Interviewer: What is the target, and where does the binder sit?

Designer: It is an archaeal metal-dependent transcriptional regulator. The site is mostly helical, a hydrophobic patch bordered by charged residues, and an 82-residue minibinder lays two helices across it. All structures and binding effects here are computed predictions, not experimental findings.

Interviewer: The target's sequence is: MTREKIEEYIEVIYELEKNNKIANTVKIASKLEIKPGSVTEFLQKLEKTGLIQYQPYYGVKLTPMGEKLAESLEKKHKTLAKFFYEILGVNKKIAEKDACEIEHHVSRETIEKLIDFIENMKGRKK

The starting binder, our initial running best, is: MSEEELKRLRREALRALRRLAVIFHKVLQRRLENGDISEEAAKERMRRFRRSMRKARRAARAIGGGGEEEEEEEEEEEEEEE

Every mutation is in the binder. What happens with glutamine in place of Leu17, tryptophan in place of Arg19 and threonine in place of Arg31?

Designer: On the first helix, these residues meet the target's Phe83, Glu109 and Glu101 respectively, Arg19 through a salt bridge. The candidate scores far below the start and is dropped. It has no reliable bound structure, though a polar amide plausibly suits Phe83 less than leucine does.

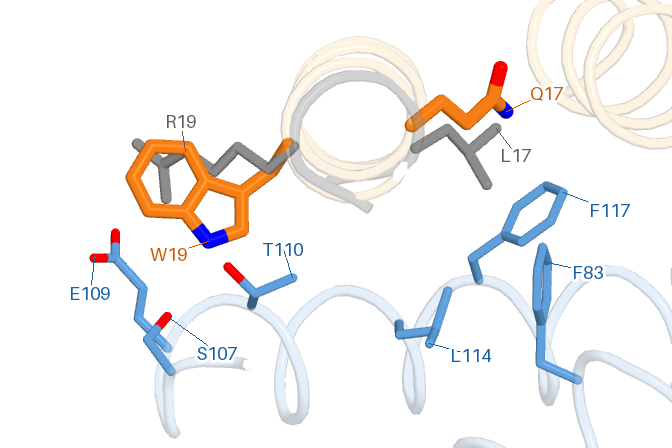
Glutamine in place of Leu17 and tryptophan in place of Arg19, overlaid on the earlier pose, with old side chains gray, new ones orange and target residues, including Phe83 and Glu109, blue. Only one of the repeated predictions is pictured each time, with dashes for its possible hydrogen bonds; only those that persist from model to model count as bonds in the text.

Interviewer: What about phenylalanine in place of Glu12 and tyrosine in place of Ser52?

Designer: Glu12 lies against the target's Lys113, while Ser52, on the second helix, hydrogen-bonds to the target's Leu88 backbone. Predicted binding is greatly reduced. No convincing complex emerges; either ring may be too bulky for its position.

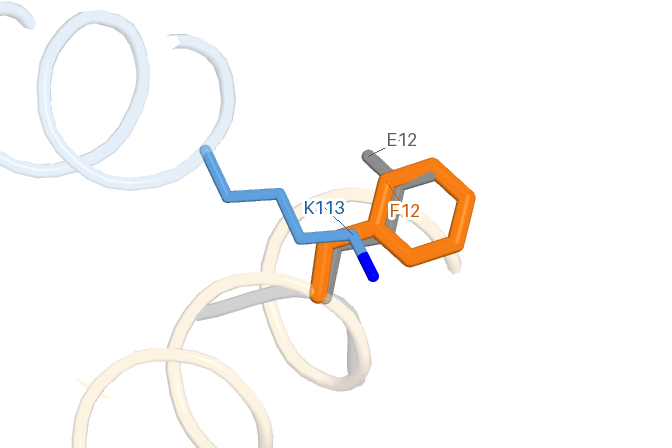
Phenylalanine in place of Glu12, beside the target's Lys113.

Interviewer: And methionine in place of Ala59, with serine in place of Ala62?

Designer: Near the second helix's end, Ala59 contacts the target's Met121 and Ala62 grazes its Arg124. This is a better predicted binder and becomes the running best. Met59 reaches both Ile87 and Met121 on the target, and the binder's Ile63 also gains Met121. Ser62 has no lasting contact, so the longer, flexible methionine filling out the hydrophobic patch is the likelier cause, although neither mutation is tested alone.

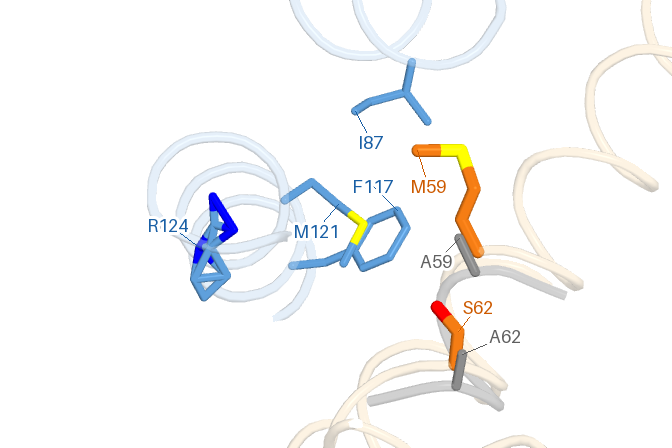
Methionine in place of Ala59 and serine in place of Ala62, with the target's Ile87, Met121 and Arg124.

Interviewer: From there, how do methionine in place of Arg48 and phenylalanine in place of Ala56 fare?

Designer: Both are on the second helix, where Arg48 has no regular partner and Ala56 rests against the target's Phe83. The modelled interaction gets much weaker. The binder cannot be placed with confidence, perhaps because a ring at position 56 props the surfaces apart.

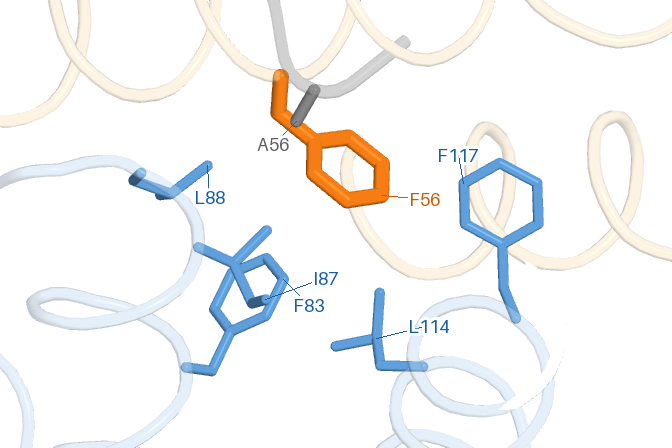
Phenylalanine in place of Ala56, among the target's Phe83, Ile87, Leu88 and Phe117.

Interviewer: What of tyrosine in place of Ala16 and methionine in place of Ala60?

Designer: Ala16 brushes the target's Thr110, Lys113 and Leu114, and Ala60 sits against its Phe117. The candidate is expected to be a much weaker binder. Its placement is uncertain, but these alanines may allow a close approach that larger side chains prevent.

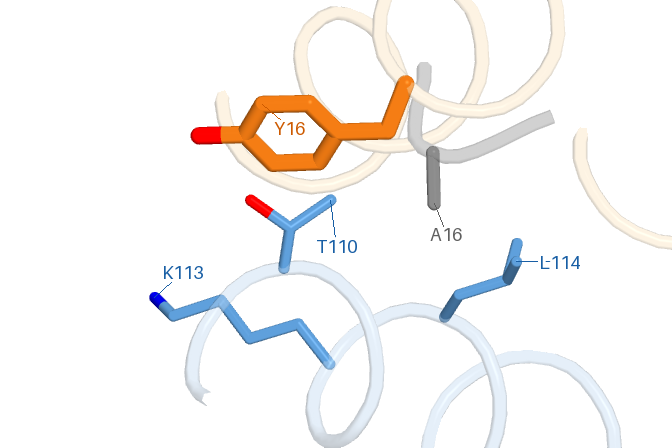
Tyrosine in place of Ala16, with the target's Thr110, Lys113 and Leu114.

Interviewer: Suppose we have glutamate in place of Lys55 and leucine in place of Ala56?

Designer: Lys55 skims the target's Ile87, and Ala56 meets its Phe83. This scores far below the running best, with no dependable pose. Crowding at position 56 would again fit, though the neighbouring charge reversal could contribute.

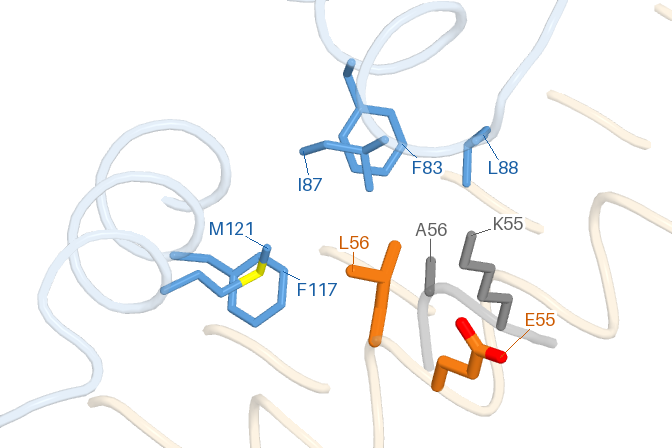
Leucine in place of Ala56 and glutamate in place of Lys55, near the target's Phe83, Ile87 and Leu88.

Interviewer: How about tryptophan in place of Ala13 and lysine in place of Leu17?

Designer: The originals lean on the target's Phe117 and Phe83, respectively. The result is a far poorer predicted binder. No trustworthy structure shows why, but tryptophan may not fit, and burying lysine's charge among hydrophobic residues is usually costly.

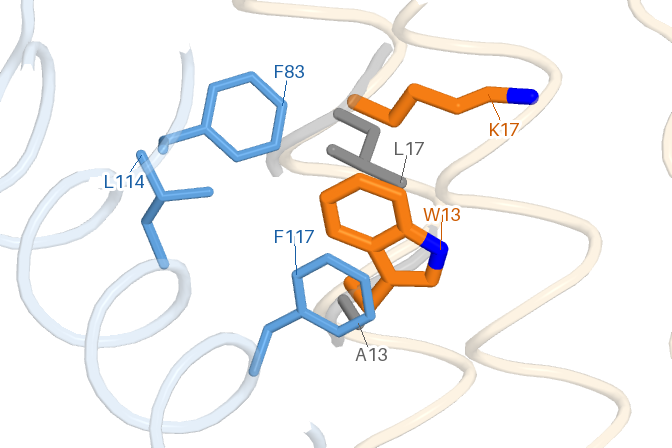
Tryptophan in place of Ala13 and lysine in place of Leu17, overlaid on the earlier pose by the target's Phe83, Leu114 and Phe117.

Interviewer: And serine in place of Arg15, with glutamate in place of Arg19?

Designer: Arg15 lightly touches the target's Lys113, and Arg19 now hydrogen-bonds to its Thr110. Predicted binding is improved, and both mutations carry forward. Glu19 keeps that hydrogen bond and also settles against Thr110, while Ser15 only grazes Lys113. The closer fit may help, as may removing positive charge near that lysine.

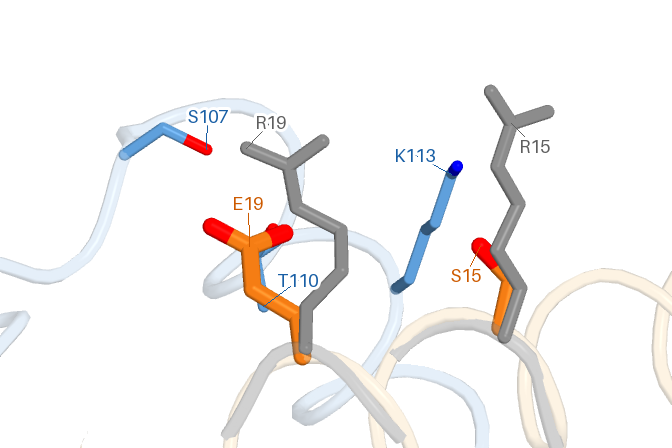
Glutamate in place of Arg19 and serine in place of Arg15, with the target's Ser107, Thr110 and Lys113.

Interviewer: What follows from valine in place of Leu6, isoleucine in place of Ala16 and histidine in place of Phe24?

Designer: Along the first helix, Leu6 has no persistent contact, Ala16 just reaches the target around Leu114, and Phe24 brushes its Asp98. The modelled interaction gets far weaker, and no clear arrangement emerges. Branched bulk at position 16 or added polarity at 24 could be responsible.

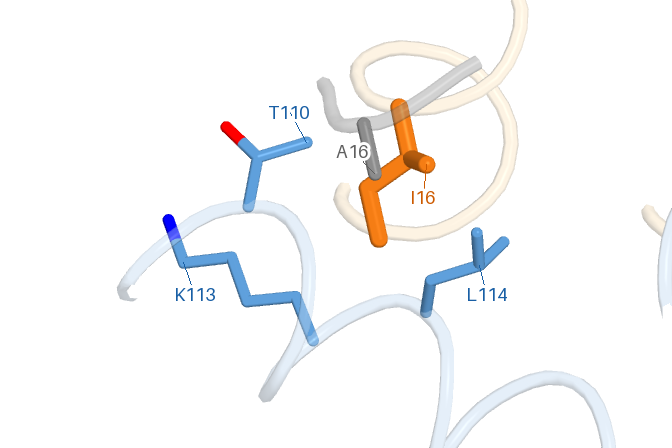
Isoleucine in place of Ala16, with the target's Thr110, Lys113 and Leu114.

Interviewer: What about valine in place of Ala13, threonine in place of Ile23 and leucine in place of Val27?

Designer: Ala13 contacts the target's Phe117, Ile23 spans its Ile102, His105 and Val106, and Val27 meets Ile102. This candidate scores far below the running best. Val13 retains Phe117 and Leu27 adds His105, but Thr23 holds only Ile102, and the binder's Ile63 loses the target's Met121. Reduced hydrophobic coverage at position 23 is one plausible cause.

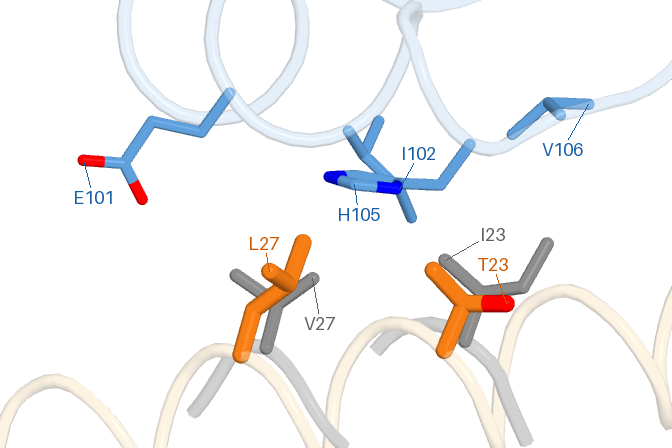
Threonine in place of Ile23 and leucine in place of Val27, by the target's Ile102, His105 and Val106.

Interviewer: And asparagine in place of Glu12, phenylalanine in place of Met46 and glycine in place of Ala56?

Designer: Glu12 touches the target's Lys113 but lies near its similarly charged Asp116. Met46 has no stable partner, and Ala56 now skims the target's Ile87, Leu88 and Phe117. The modelled interaction gets stronger, making this the running best.

Asn12 keeps Lys113 without the like-charge pairing, Phe46 stays unengaged, and Gly56 makes only light contact. The binder's Ser15 gains a hydrogen bond to Lys113, and its Ala16 settles onto the target's Leu114, although its Val27 and Arg31 lose contacts. Less repulsion and a closer approach could both contribute.

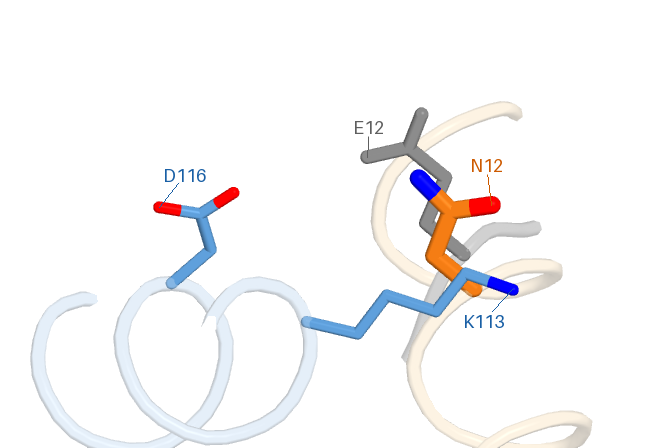
Asparagine in place of Glu12, with the target's Lys113 and Asp116.

Interviewer: How do asparagine in place of Ser52 and alanine in place of Glu80 compare?

Designer: Ser52 grazes the target's Leu88 and Val90, while Glu80, in the binder's tail, holds nothing steadily. Predicted binding is about unchanged, so neither is kept. Asn52 engages Val90, but the binder's Ala16 and Leu20 lose hydrophobic contacts, possibly cancelling that gain.

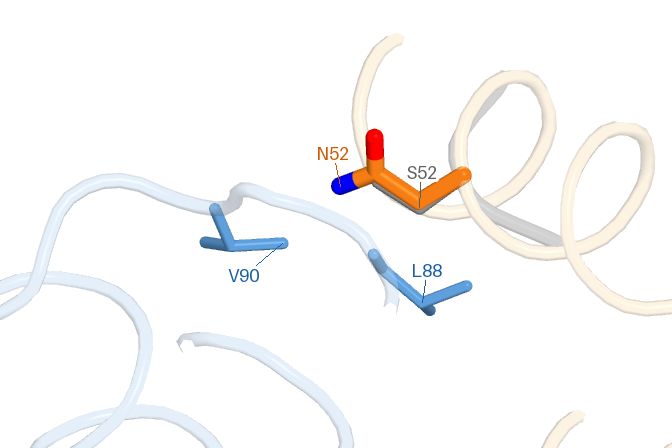
Asparagine in place of Ser52, beside the target's Leu88 and Val90.

Interviewer: What of methionine in place of Phe24 and aspartate in place of Glu81?

Designer: Phe24 lies against the target's Asp98 and Ile102; Glu81 is another unengaged tail residue. The candidate scores about level with the running best, which stays. Met24 preserves both contacts, suggesting that a flexible hydrophobic chain can stand in for the ring.

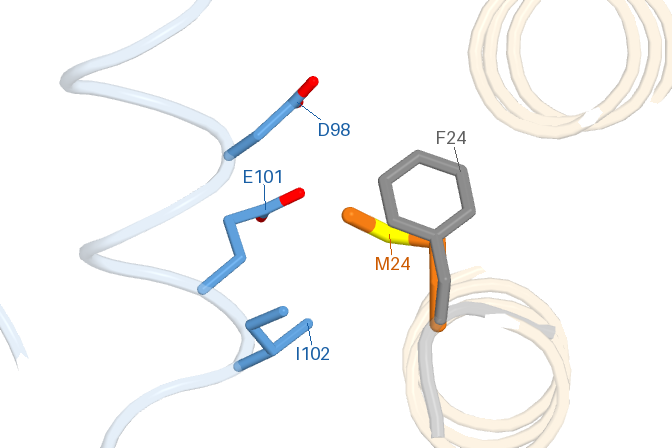
Methionine in place of Phe24, with the target's Asp98, Glu101 and Ile102.

Interviewer: And methionine in place of Phe24 together with asparagine in place of Ser52?

Designer: Again Phe24 starts on the target's Asp98 and Ile102, and Ser52 near its Leu88 and Val90. The modelled interaction is much the same, and the pair is set aside. Met24 adds the target's Glu101 and Asn52 engages Val90, so extra contacts need not bring a predicted gain.

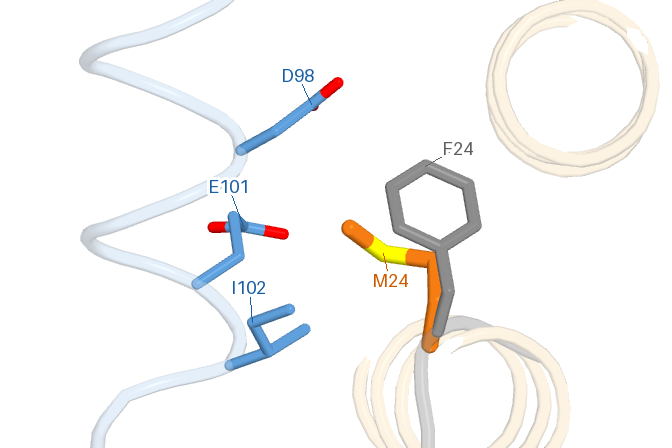
Methionine in place of Phe24, near the target's Asp98, Glu101 and Ile102.

Interviewer: What happens with glutamine in place of Arg8, methionine in place of Leu17 and valine in place of Leu32?

Designer: Only Leu17 consistently touches the target, at Phe83. Predicted binding is essentially unchanged, and the running best stands. Met17 reaches the target's Phe117 as well as Phe83, while the binder's Ser15 and Lys55 lose hydrogen bonds. Alongside the glutamine and lysine candidates, this suggests that position 17 needs hydrophobic character more than one exact shape.

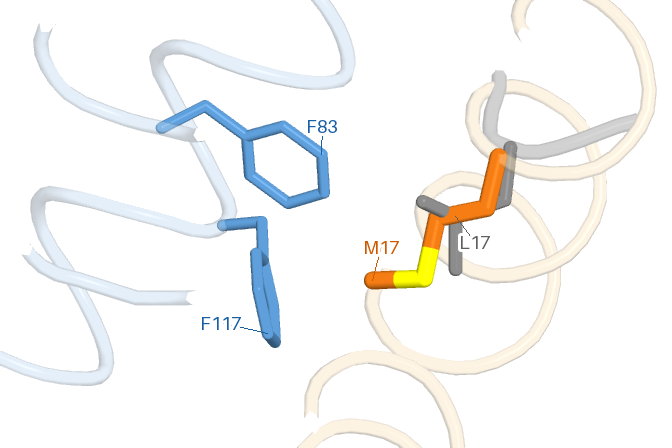
Methionine in place of Leu17, with the target's Phe83 and Phe117.

Interviewer: How about glycine in place of Ala16, glutamate in place of Phe24 and lysine in place of Arg45?

Designer: Ala16 rests on the target's Leu114, Phe24 meets its Asp98 and Ile102, and Arg45 forms salt bridges with its Asp98 and Glu101. This is a much poorer predicted binder. Lys45 keeps the bridges, but Gly16 and Glu24 make only glancing contact. Glycine may loosen the helix and its fit, while glutamate probably suits this acidic neighbourhood badly.

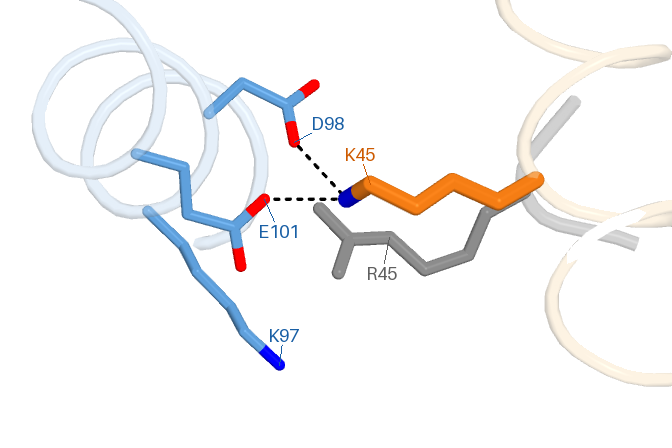
Lysine in place of Arg45, with the target's Lys97, Asp98 and Glu101.

Interviewer: And methionine in place of Ala13, arginine in place of Leu20 and glutamate in place of Arg48?

Designer: Ala13 meets the target's Phe117, Leu20 nestles among its Leu80, Phe83, Val106 and Leu114, and Arg48 brushes its Ile94. Predicted binding is sharply reduced, with no credible pose. A charge in Leu20's hydrophobic pocket is a likely cause, though the other mutations may share the blame.

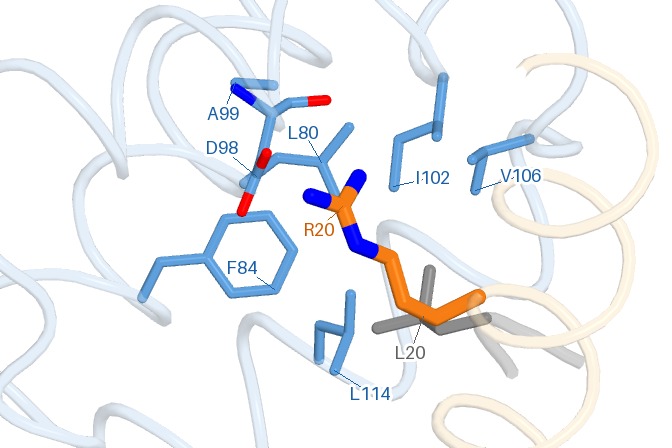
Arginine in place of Leu20, overlaid on the earlier pose among the target's Leu80, Phe84, Ile102, Val106 and Leu114.

Interviewer: What about glutamine in place of Glu19, serine in place of Arg31 and lysine in place of Arg48?

Designer: Glu19 contacts the target's Thr110, Arg31 forms a salt bridge with its Glu101, and Arg48 skims its Ile94. The candidate is a comparable predicted binder and is not adopted. Gln19 only grazes Thr110 and the other two lose their partners, so these contacts appear dispensable.

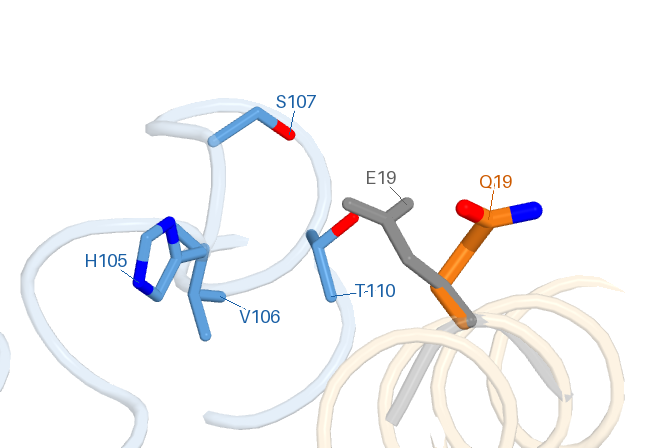
Glutamine in place of Glu19, near the target's Ser107 and Thr110.

Interviewer: And methionine in place of Phe24 with tyrosine in place of Gly66?

Designer: Phe24 touches the target's Asp98 and Ile102, while Gly66, in the loop beyond the second helix, has no regular partner. Predicted binding stays about the same, and neither mutation is retained. Met24 keeps those contacts and adds the target's Glu101, again seeming an adequate substitute, while Tyr66 finds nothing to hold.

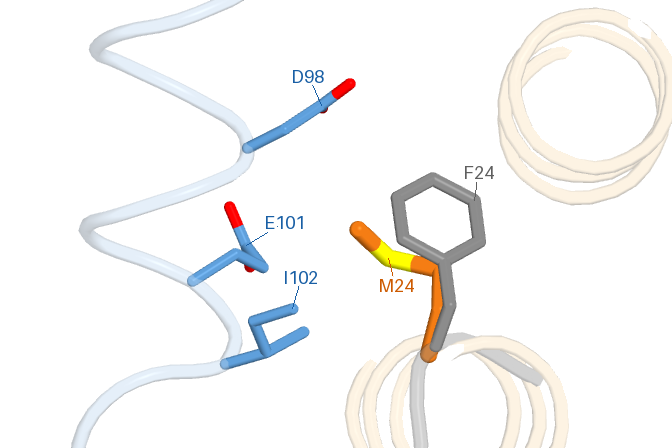
Methionine in place of Phe24, beside the target's Asp98, Glu101 and Ile102.

Interviewer: Which design is best overall?

Designer: The one carrying Asn12, Ser15, Glu19, Phe46, Gly56, Met59 and Ser62. It is expected to be a far stronger binder than the start, and its interface is confidently predicted. Its sequence is: MSEEELKRLRRNALSALRELAVIFHKVLQRRLENGDISEEAAKERFRRFRRSMRKGRRMARSIGGGGEEEEEEEEEEEEEEE

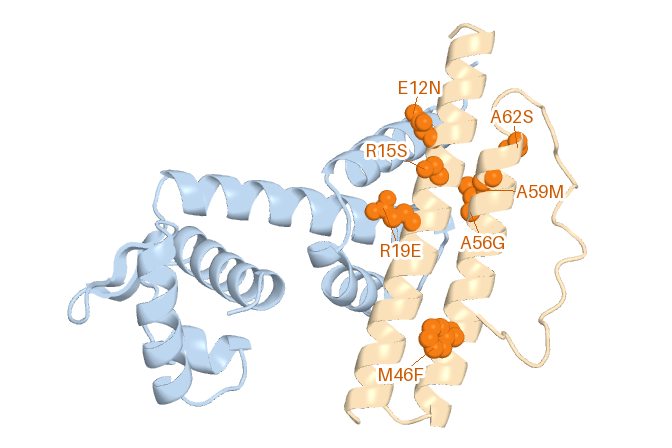
The final complex, with the target pale blue, the binder pale orange and side chains that differ from the start as orange spheres.

Interviewer: What does this target want from a binder?

Designer: The predictions favor a hydrophobic core: binder Leu17 against target Phe83, Leu20 in the adjoining pocket, and Ile23 and Phe24 around target Ile102. Methionine is tolerated at 17 and 24. Binder Met59 and Ile63 extend that coverage over the target's Ile87, Phe117 and Met121.

They also favor small residues where the helices approach closely, with alanine at binder positions 13, 16 and 60 and glycine or alanine at 56. At the rim, they favor neutral polar residues at 12 and 15, glutamate or glutamine at 19, and retain a positive charge at 45 facing the target's Asp98 and Glu101.

Because the mutations come in groups, these preferences are inferences. The predictions argue most consistently against bulk at the small positions and against polar or charged side chains in the hydrophobic core.